Side-chain swaps in a nanobody against a RidA family protein

The target was a RidA family protein from Alphaproteobacteria: MVIPTDRAQAAYDQIHYAPARRAGDYLYISGVIAGPRAGEGRDAAAFKDQARRAFRTIEATLKAEGLTFADVTMINSFHVWNGPGFTGSREEQFATFSAAKDEFMPAPHPAWTAVGTTGLLAPDGVVEIQMIAYAPKRGGRR

The starting nanobody, numbered sequentially along its chain: QVQLVESGGGLVQVGGSLRLSCVVSGSNFRLANVGWYRQAPGKRREMVADIDIQFDTTYAGSVKGRFTISRDNAKKTSYLQMNNVKPEDTGVYYCRLHTKGTYWGQGTQVTVSS

Computed backbone of the complex, before any changes:
Amino acid sequence: MVIPTDRAQAAYDQIHYAPARRAGDYLYISGVIAGPRAGEGRDAAAFKDQARRAFRTIEATLKAEGLTFADVTMINSFHVWNGPGFTGSREEQFATFSAAKDEFMPAPHPAWTAVGTTGLLAPDGVVEIQMIAYAPKRGGRR
Amino acid sequence: QVQLVESGGGLVQVGGSLRLSCVVSGSNFRLANVGWYRQAPGKRREMVADIDIQFDTTYAGSVKGRFTISRDNAKKTSYLQMNNVKPEDTGVYYCRLHTKGTYWGQGTQVTVSS
Repeated sequence: MVIPTDRAQAAYDQIHYAPARRAGDYLYISGVIAGPRAGEGRDAAAFKDQARRAFRTIEATLKAEGLTFADVTMINSFHVWNGPGFTGSREEQFATFSAAKDEFMPAPHPAWTAVGTTGLLAPDGVVEIQMIAYAPKRGGRR
Repeated sequence: QVQLVESGGGLVQVGGSLRLSCVVSGSNFRLANVGWYRQAPGKRREMVADIDIQFDTTYAGSVKGRFTISRDNAKKTSYLQMNNVKPEDTGVYYCRLHTKGTYWGQGTQVTVSS
């Protein structure tokens, strides 16, 4: 059970999901939504910062388990191409997301599935990012 | 239909505290961002605080450290705890619900007196 912040604890208590759960040698990380908060812009520059914020949230979860993005083996990204949270083309959104991802995720690169969707639970959500990390317990790998 | 009912406004002394409540009906509250905005006479309505569906909060710089927004999804209610209030905090406070659309309450008056 990984609960790295007061926000994560509130979400756990009221929404009934954990930021991450370990099962065997893997850490299953709940989706983190990137999108505009109140007062934020909806262009590519604003979205890049919102994506960076989402990656930093995932980074905090990884750090709580002594991991980095180098331990991530799978990323799933679920994109709202034509929603209220982002002004621009699918190509611009994906390029912007990919650039933010490259700032955080080194080689060797994870497996990646990127798909479009009509919406996320957050009304202005642009992309939801889910990851799985290789996270064997120290001294206990089998 | 979506309804937002604010309460808890009134007269408060400079440096004092006040707690506003917004009860929401007719919407799936847990799937909406909820916020508080305020409008002083002759000014535009401005954002004060917002809390999203994942409990991430945003505050106007002028209230940061003094005001706290919270939400109780079971009661479909948002709260704005206003501490160390200043004369500049005087205005009508509106609850805002953002889903696919945006909905506003009727407002509650807050008056800070010395």

All structures and outcomes here were computed rather than measured, and real binding may differ.

With Leu31Gly, the first trial, the nanobody's predicted association with the target weakened. Leu31, in CDR1, had rested against the target's Leu121, whereas glycine only grazed that residue and Pro123. The binder's Thr57 picked up a hydrogen bond to the target's Arg7, but this apparently did not repay the lost hydrophobic contact. The starting design remained the current lead.

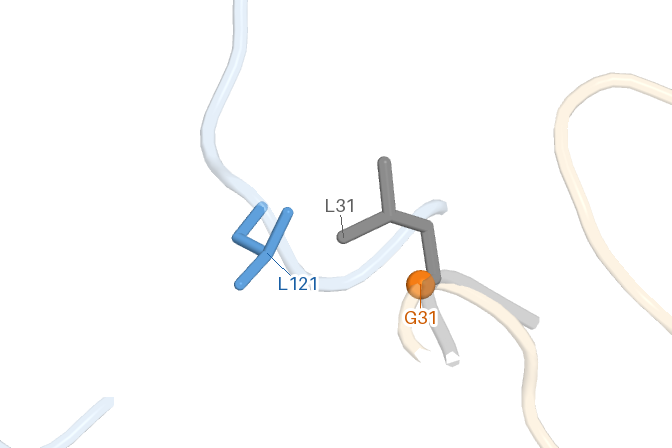
Leu31Gly beside the target's Leu121, with the old side chain gray, the new one orange and target residues blue. Throughout, dashed lines are the polar contacts of just the one model drawn; the text counts only contacts that most of the models share.

Leu31Asp, applied to the same design, yielded a binder predicted to be looser. Aspartate still reached the target's Leu121, so contact alone was not enough. A carboxylate gives up water to sit against a leucine and gets no polar partner in return, which suggests that this position preferred a nonpolar side chain.

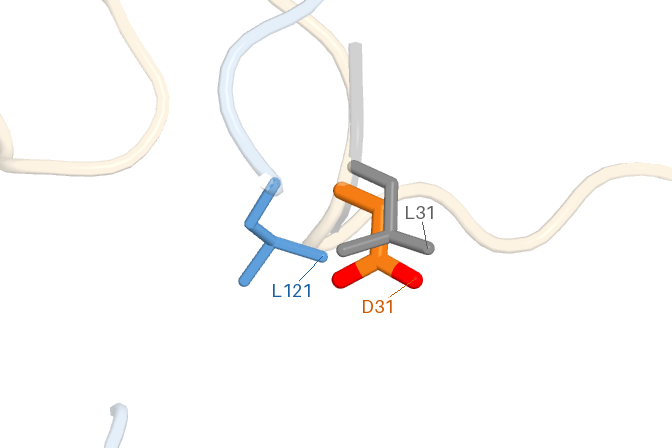
Leu31Asp with the target's Leu121.

Benchmarked against the current lead, the Thr58Ser variant ranked higher for predicted binding and took its place. This CDR2 threonine had brushed the target's Arg37 and Ala38, and serine brushed only Arg37. The gains came elsewhere: the binder's framework residues Tyr37 and Met47 settled against Ala38, and its Asp50 made a backbone hydrogen bond to Arg37. Losing a methyl group may have let this face of the nanobody sit closer to the target loop.

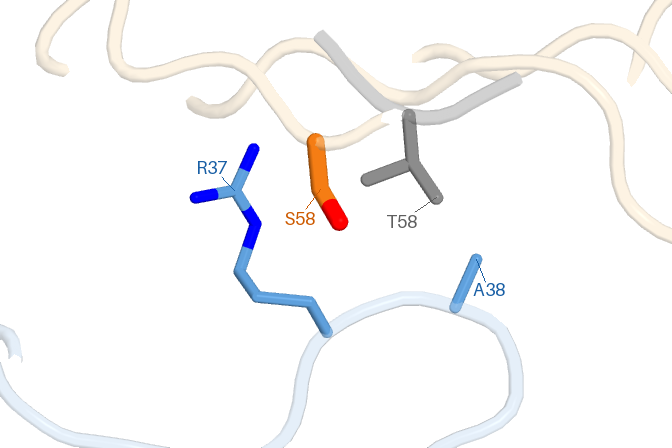
Thr58Ser near the target's Arg37 and Ala38.

Arg30Gln + Asp52Tyr + Ile53Leu + Phe55Gln amounted to a large predicted setback, with no reliable placement of the binder on the target. In the lead, Arg30 of CDR1 had touched the target's Ile15. In CDR2, Asp52 had formed a salt bridge with Arg37, Ile53 had lain against Leu121 and Ala122, and Phe55 had covered the helix carrying Ala10, Ala11, Gln14 and Ile15. The swaps thus removed both a charge pair and a broad nonpolar contact, and their separate costs could not be told apart.

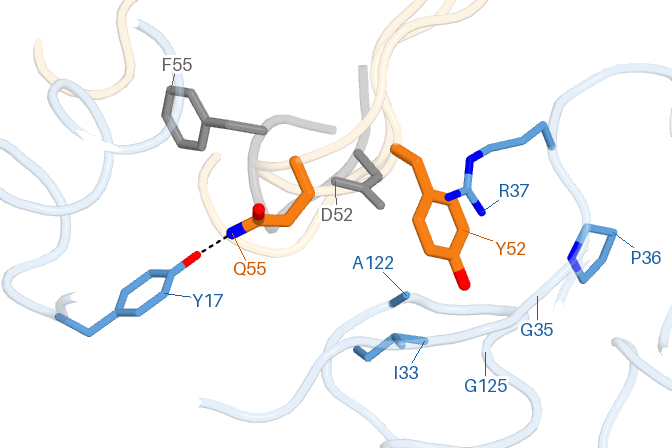
Phe55Gln and Asp52Tyr, with target residues including Tyr17, Ile33, Pro36 and Arg37.

Predicted affinity fell after Phe55Leu alone. Of the helix residues that the ring had covered, leucine kept only the target's Ala10, and the backbone hydrogen bond to Arg7 went too. The binder's Asp56 came to lie against Arg37, without rescuing the result. Hydrophobicity was evidently insufficient here, probably because alanines leave a shallow surface that a broad ring covers better than a shorter, branched side chain.

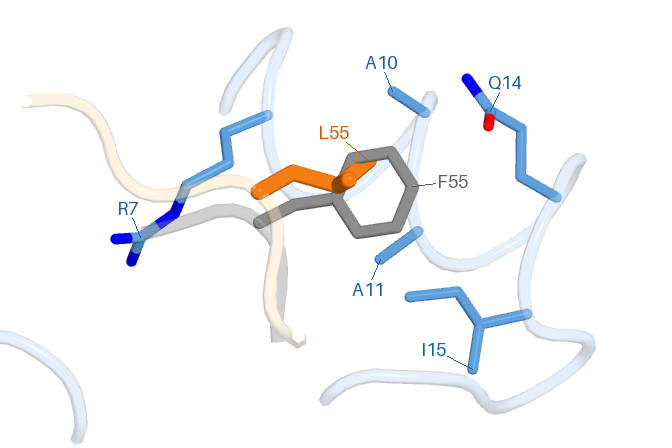
Phe55Leu beside the target's Arg7, Ala10, Ala11, Gln14 and Ile15.

With Gln54Glu + Asp56Tyr + Ser58Thr + Thr99Ser, the modelled association improved, and this became the current lead. Gln54, in CDR2, had hydrogen-bonded to the backbone of the target's Gly31 and Ile33. Glutamate instead bonded to Tyr17 and made a backbone hydrogen bond to Arg7, as the glutamine had in the starting design. Tyr56 exchanged the aspartate's salt bridges with the target's Arg7 and Arg37 for packing against both and a hydrogen bond to Arg7, which Phe55 now also leaned on. Aromatic rings stack well on arginine, so that exchange was chemically plausible.

The return to Thr58 came with the loss of the binder's Tyr37 contact with Ala38 and of the Asp50 bonds to Arg37. Position 99, in CDR3, only skimmed the target's Pro123 before and after. No single swap could be credited with the gain.

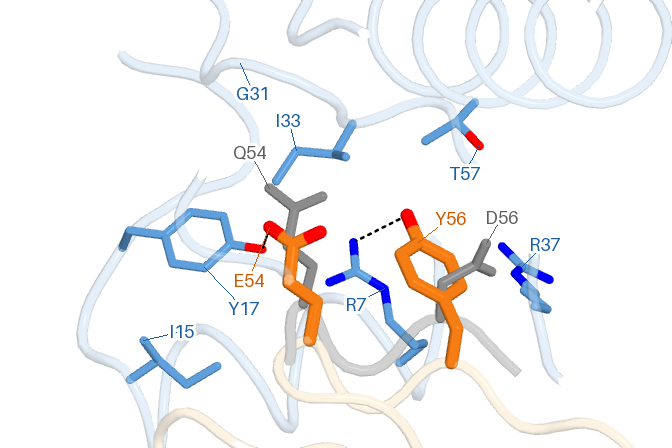
Gln54Glu and Asp56Tyr, with target residues including Arg7, Tyr17, Ile33 and Arg37.

Asn33Leu gave a binder expected to hold the target more loosely, and it was dropped. The CDR1 asparagine had sat against the target's Pro123, while leucine found no lasting contact. Although proline is a reasonable partner for a nonpolar group, the bulkier leucine perhaps could not adopt the same position.

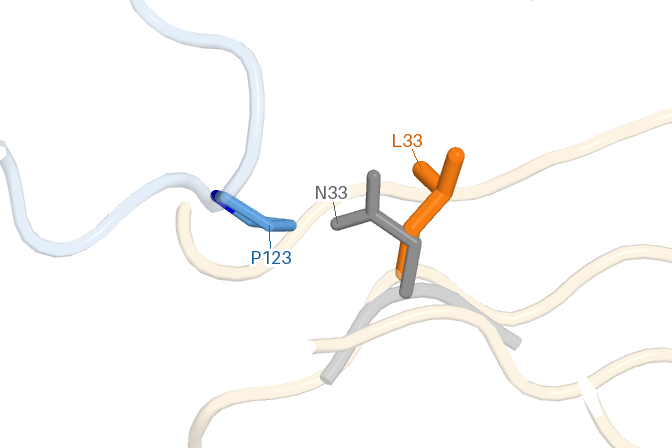
Asn33Leu near the target's Pro123.

Set against the current lead, Ser99Asp ranked about equally for predicted binding and was not kept. Aspartate, like serine, made only glancing contact with the target's Pro123, so its charge presumably stayed in solvent. The binder's Asn33 lost its own contact with Pro123 at no evident cost, which cautions against blaming the previous result on that contact alone.

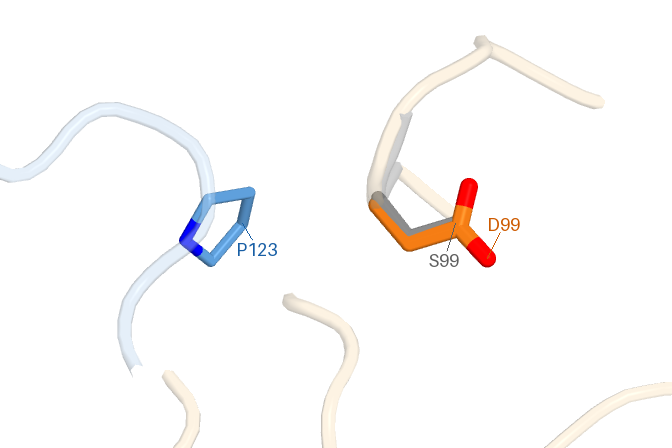
Ser99Asp near the target's Pro123.

The computed verdict on Asp50Trp + Glu54Asp was a severe setback, and no credible complex emerged. Asp50, in CDR2, had lain against the target's Ala38, where an indole may have been too large. Aspartate at 54 kept the charge but was a methylene shorter, possibly too short to reach the target's Tyr17. Either swap could have been responsible.

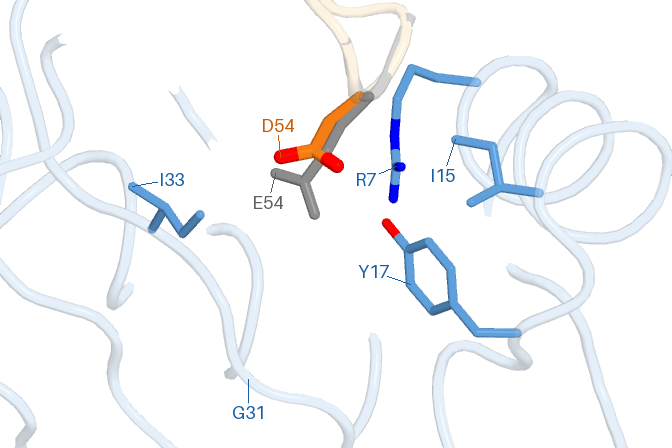
Glu54Asp laid onto the earlier design's pose, with target residues including Arg7, Tyr17 and Ile33.

Predicted affinity was maintained following Arg30Ile, and the lead was unchanged. The arginine had by now been only at the fringe of the target's Ile15 and Leu121, and isoleucine made no persistent contact. In this design, position 30 seemed to contribute little.

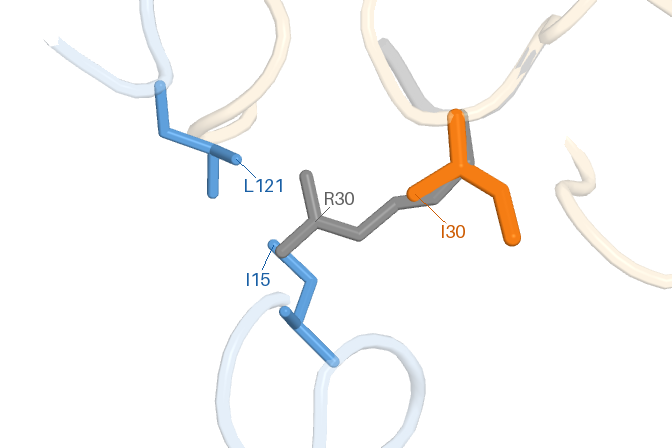
Arg30Ile near the target's Ile15 and Leu121.

With Ile53Arg + Glu54Asp + Phe55Ala + Ser99Arg, the predicted association deteriorated sharply, leaving no dependable pose. The swaps put a charge where Ile53 had met the target's Leu121 and Ala122, shortened the partner of Tyr17, stripped the ring from the target helix and added a long cation near Pro123. Since leucine at 55 had already fallen short, alanine was a likely contributor, though it was not tested alone.

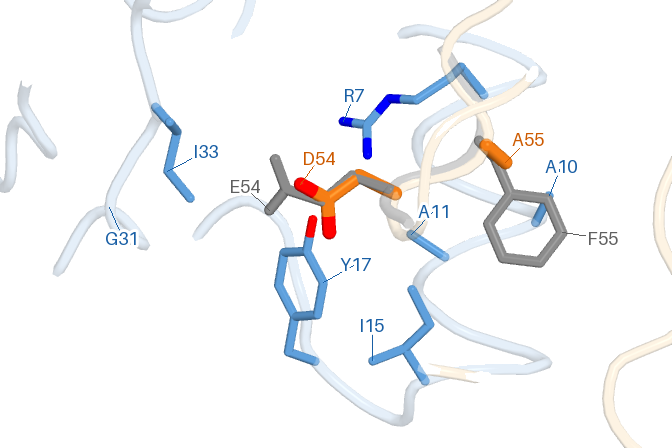
Phe55Ala and Glu54Asp laid onto the earlier design's pose, with target residues including Ala10, Ala11, Ile15 and Tyr17.

Leu31Val + Glu54Phe yielded a binder predicted to be about equivalent to the current lead, which stayed in place. Valine preserved the nonpolar contact with the target's Leu121. Phe54 gave up the hydrogen bond to Tyr17, kept the backbone bond to Arg7 and nestled against Tyr17, Ile33 and Leu121, while the binder's framework Arg71 lost its backbone bond to Gln14. The site around 54 seemed able to accept packing in place of a polar bond, although the two swaps may have offset each other.

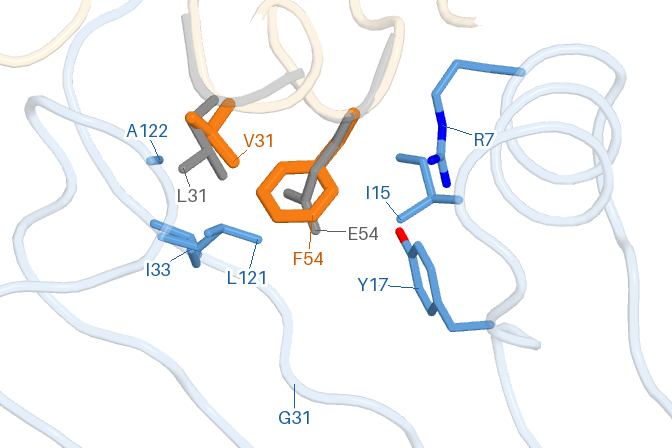
Glu54Phe and Leu31Val, with target residues including Arg7, Tyr17, Ile33 and Leu121.

Compared with the current lead, Asn33Trp + Phe55Arg + His98Gln + Ser99Trp ranked far lower for predicted binding and could not be docked with confidence. His98, in CDR3, had lain against the target's Pro123 and hydrogen-bonded to Asp124. It was replaced just as tryptophans arrived at the other positions bordering Pro123, which may have crowded that loop. Arg55 also offered a positive charge to a largely nonpolar patch beside the target's Arg7. Any of these could have contributed.

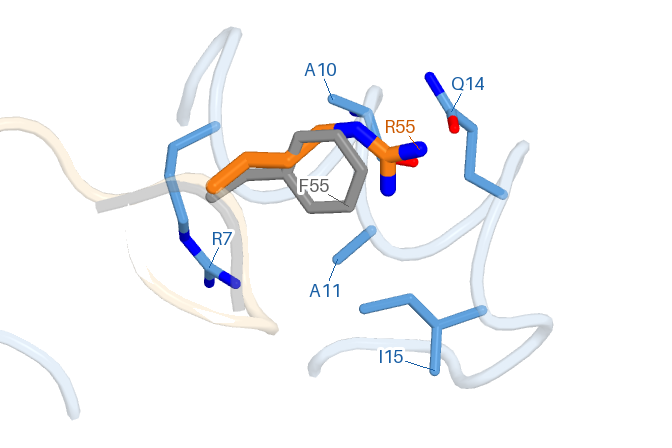
Phe55Arg laid onto the earlier design's pose, with the target's Arg7, Ala10, Ala11, Gln14 and Ile15.

Arg30Lys + Ile53Val + Phe55Ile + Tyr56Lys was, by prediction, a major setback, again without a trustworthy pose. The swap at the peripheral position 30 was mild, but the others trimmed the side chain facing the target's Leu121 and Ala122 and removed both CDR2 rings. Lys56 would also have faced the like charges of the target's Arg7 and Arg37. The combination probably cost packing and added repulsion.

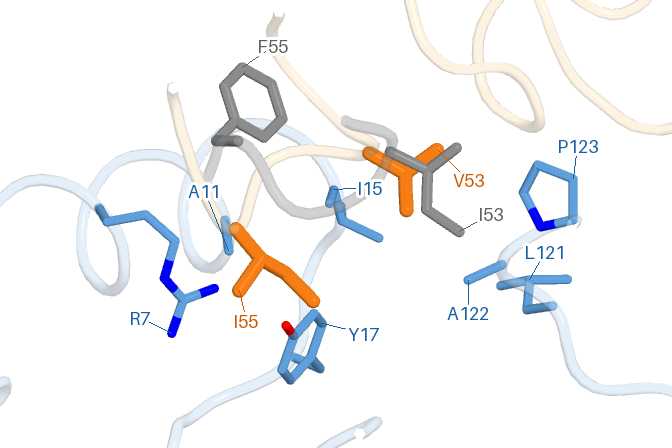
Phe55Ile and Ile53Val laid onto the earlier design's pose, with target residues including Ala11, Ile15, Leu121 and Ala122.

Expected affinity dropped steeply following Phe55Pro + Thr58Trp, and the binder found no convincing position. Proline could hardly cover the target helix as phenylalanine had, and it restricts the backbone of the loop. Tryptophan put considerable bulk near the target's Arg37 and Ala38, where only small residues had sat. The two effects were not separated.

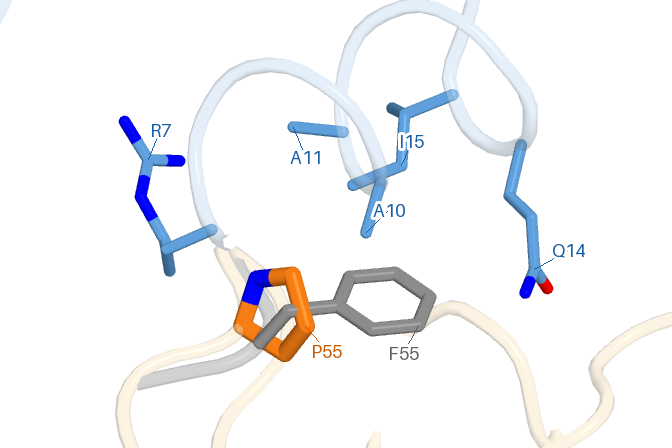
Phe55Pro laid onto the earlier design's pose, with the target's Arg7, Ala10, Ala11, Gln14 and Ile15.

With Asp52Glu + Tyr56Trp, the computed association strengthened, making this the current lead. Trp56 lost the tyrosine's hydrogen bond to the target's Arg7 but lay against Arg7, Arg37 and now the target's Thr57. Glu52 lightly touched Pro36 as well as Arg37. The neighbors shifted too: Ile53 moved from the target's Ala122 to Pro123, and Glu54 pressed against Tyr17 and Leu121, while framework Arg71 and Asn73 let go of Gln14. The broader ring is an attractive explanation, but Glu52 may have shared in the gain.

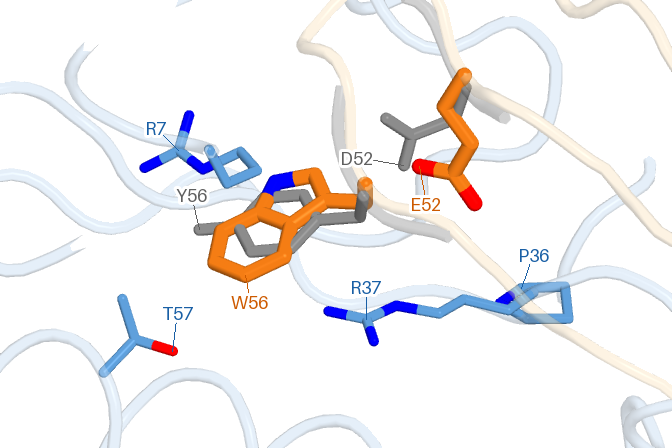
Tyr56Trp and Asp52Glu with the target's Arg7, Pro36, Arg37 and Thr57.

Arg30Ile + Ala32Ser + Glu52Asp + Trp56Asp produced a binder predicted to be much looser. CDR1 positions 30 and 32 had no stable target contact before or after, and Asp52 fell away from the target's Pro36 and Arg37. Asp56 restored the salt bridges to Arg7 and Arg37 but did not reach the target's Thr57. Ile53 slid back to Ala122, Glu54 lost its packing against Tyr17 and Leu121, and Leu31 and Arg71 regained earlier contacts. Exposed salt bridges compete with water and may have been worth less than the indole's packing, though the other swaps clouded the comparison.

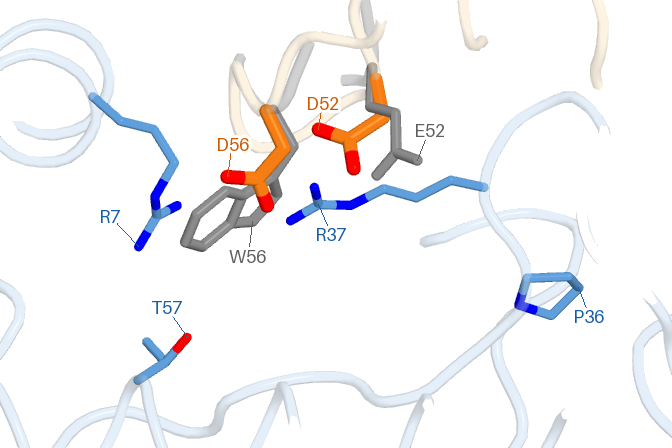
Trp56Asp and Glu52Asp with the target's Arg7, Pro36, Arg37 and Thr57.

Benchmarked against the current lead, Ser99Tyr ranked far lower for predicted binding. Tyrosine skirted the target's Pro123 just as serine had, and the only contact lost was between the binder's Glu54 and the target's Leu121. The contacts did not explain so large a fall.

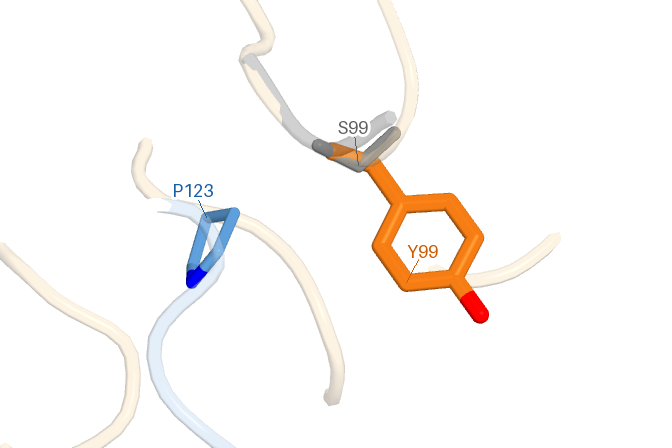
Ser99Tyr near the target's Pro123.

The best design overall was therefore the lead established by Asp52Glu + Tyr56Trp: QVQLVESGGGLVQVGGSLRLSCVVSGSNFRLANVGWYRQAPGKRREMVADIEIEFWTTYAGSVKGRFTISRDNAKKTSYLQMNNVKPEDTGVYYCRLHSKGTYWGQGTQVTVSS

It differed from the start by Asp52Glu + Gln54Glu + Asp56Trp + Thr99Ser, ranked far higher for predicted binding and had a confidently modelled interface.

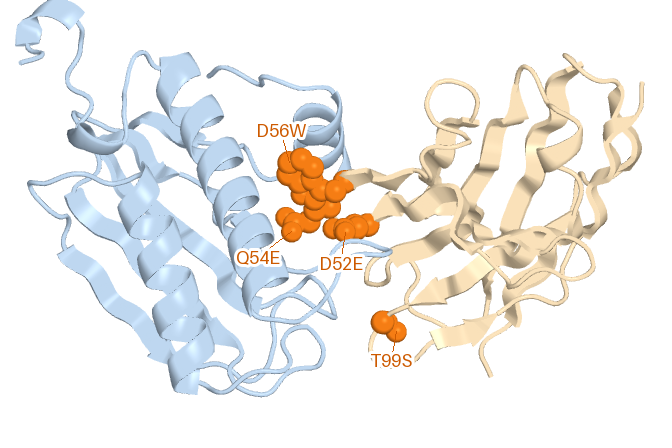
The whole final complex, with the target pale blue, the binder pale orange and side chains that differ from the start as orange spheres.

Taken together, the predictions favored an interface carried by CDR2. They called for phenylalanine at binder position 55, over the target's Ala10, Ala11, Gln14 and Ile15, and a large aromatic at 56 against Arg7 and Arg37, with tryptophan in the best design alongside Glu52. Ile53 supplied nonpolar contact with Leu121 and Pro123. Position 54 suited a side chain able to reach Tyr17, whether by glutamate's hydrogen bond or possibly by a ring. At the edges, His98 bonded to the target's Asp124 and Met47 and Asp50 lay against Ala38, although none was tested alone.

The predictions also favored a nonpolar residue at binder position 31, asparagine over leucine at 33, and small side chains at 58 and 99. The clearest things to avoid were giving up the Phe55 ring, glycine or aspartate at 31, and tyrosine at 99. Aspartate at 54, lysine or a return to aspartate at 56, and tryptophan at 50 or 58 were also suspect, but only on the evidence of combined swaps.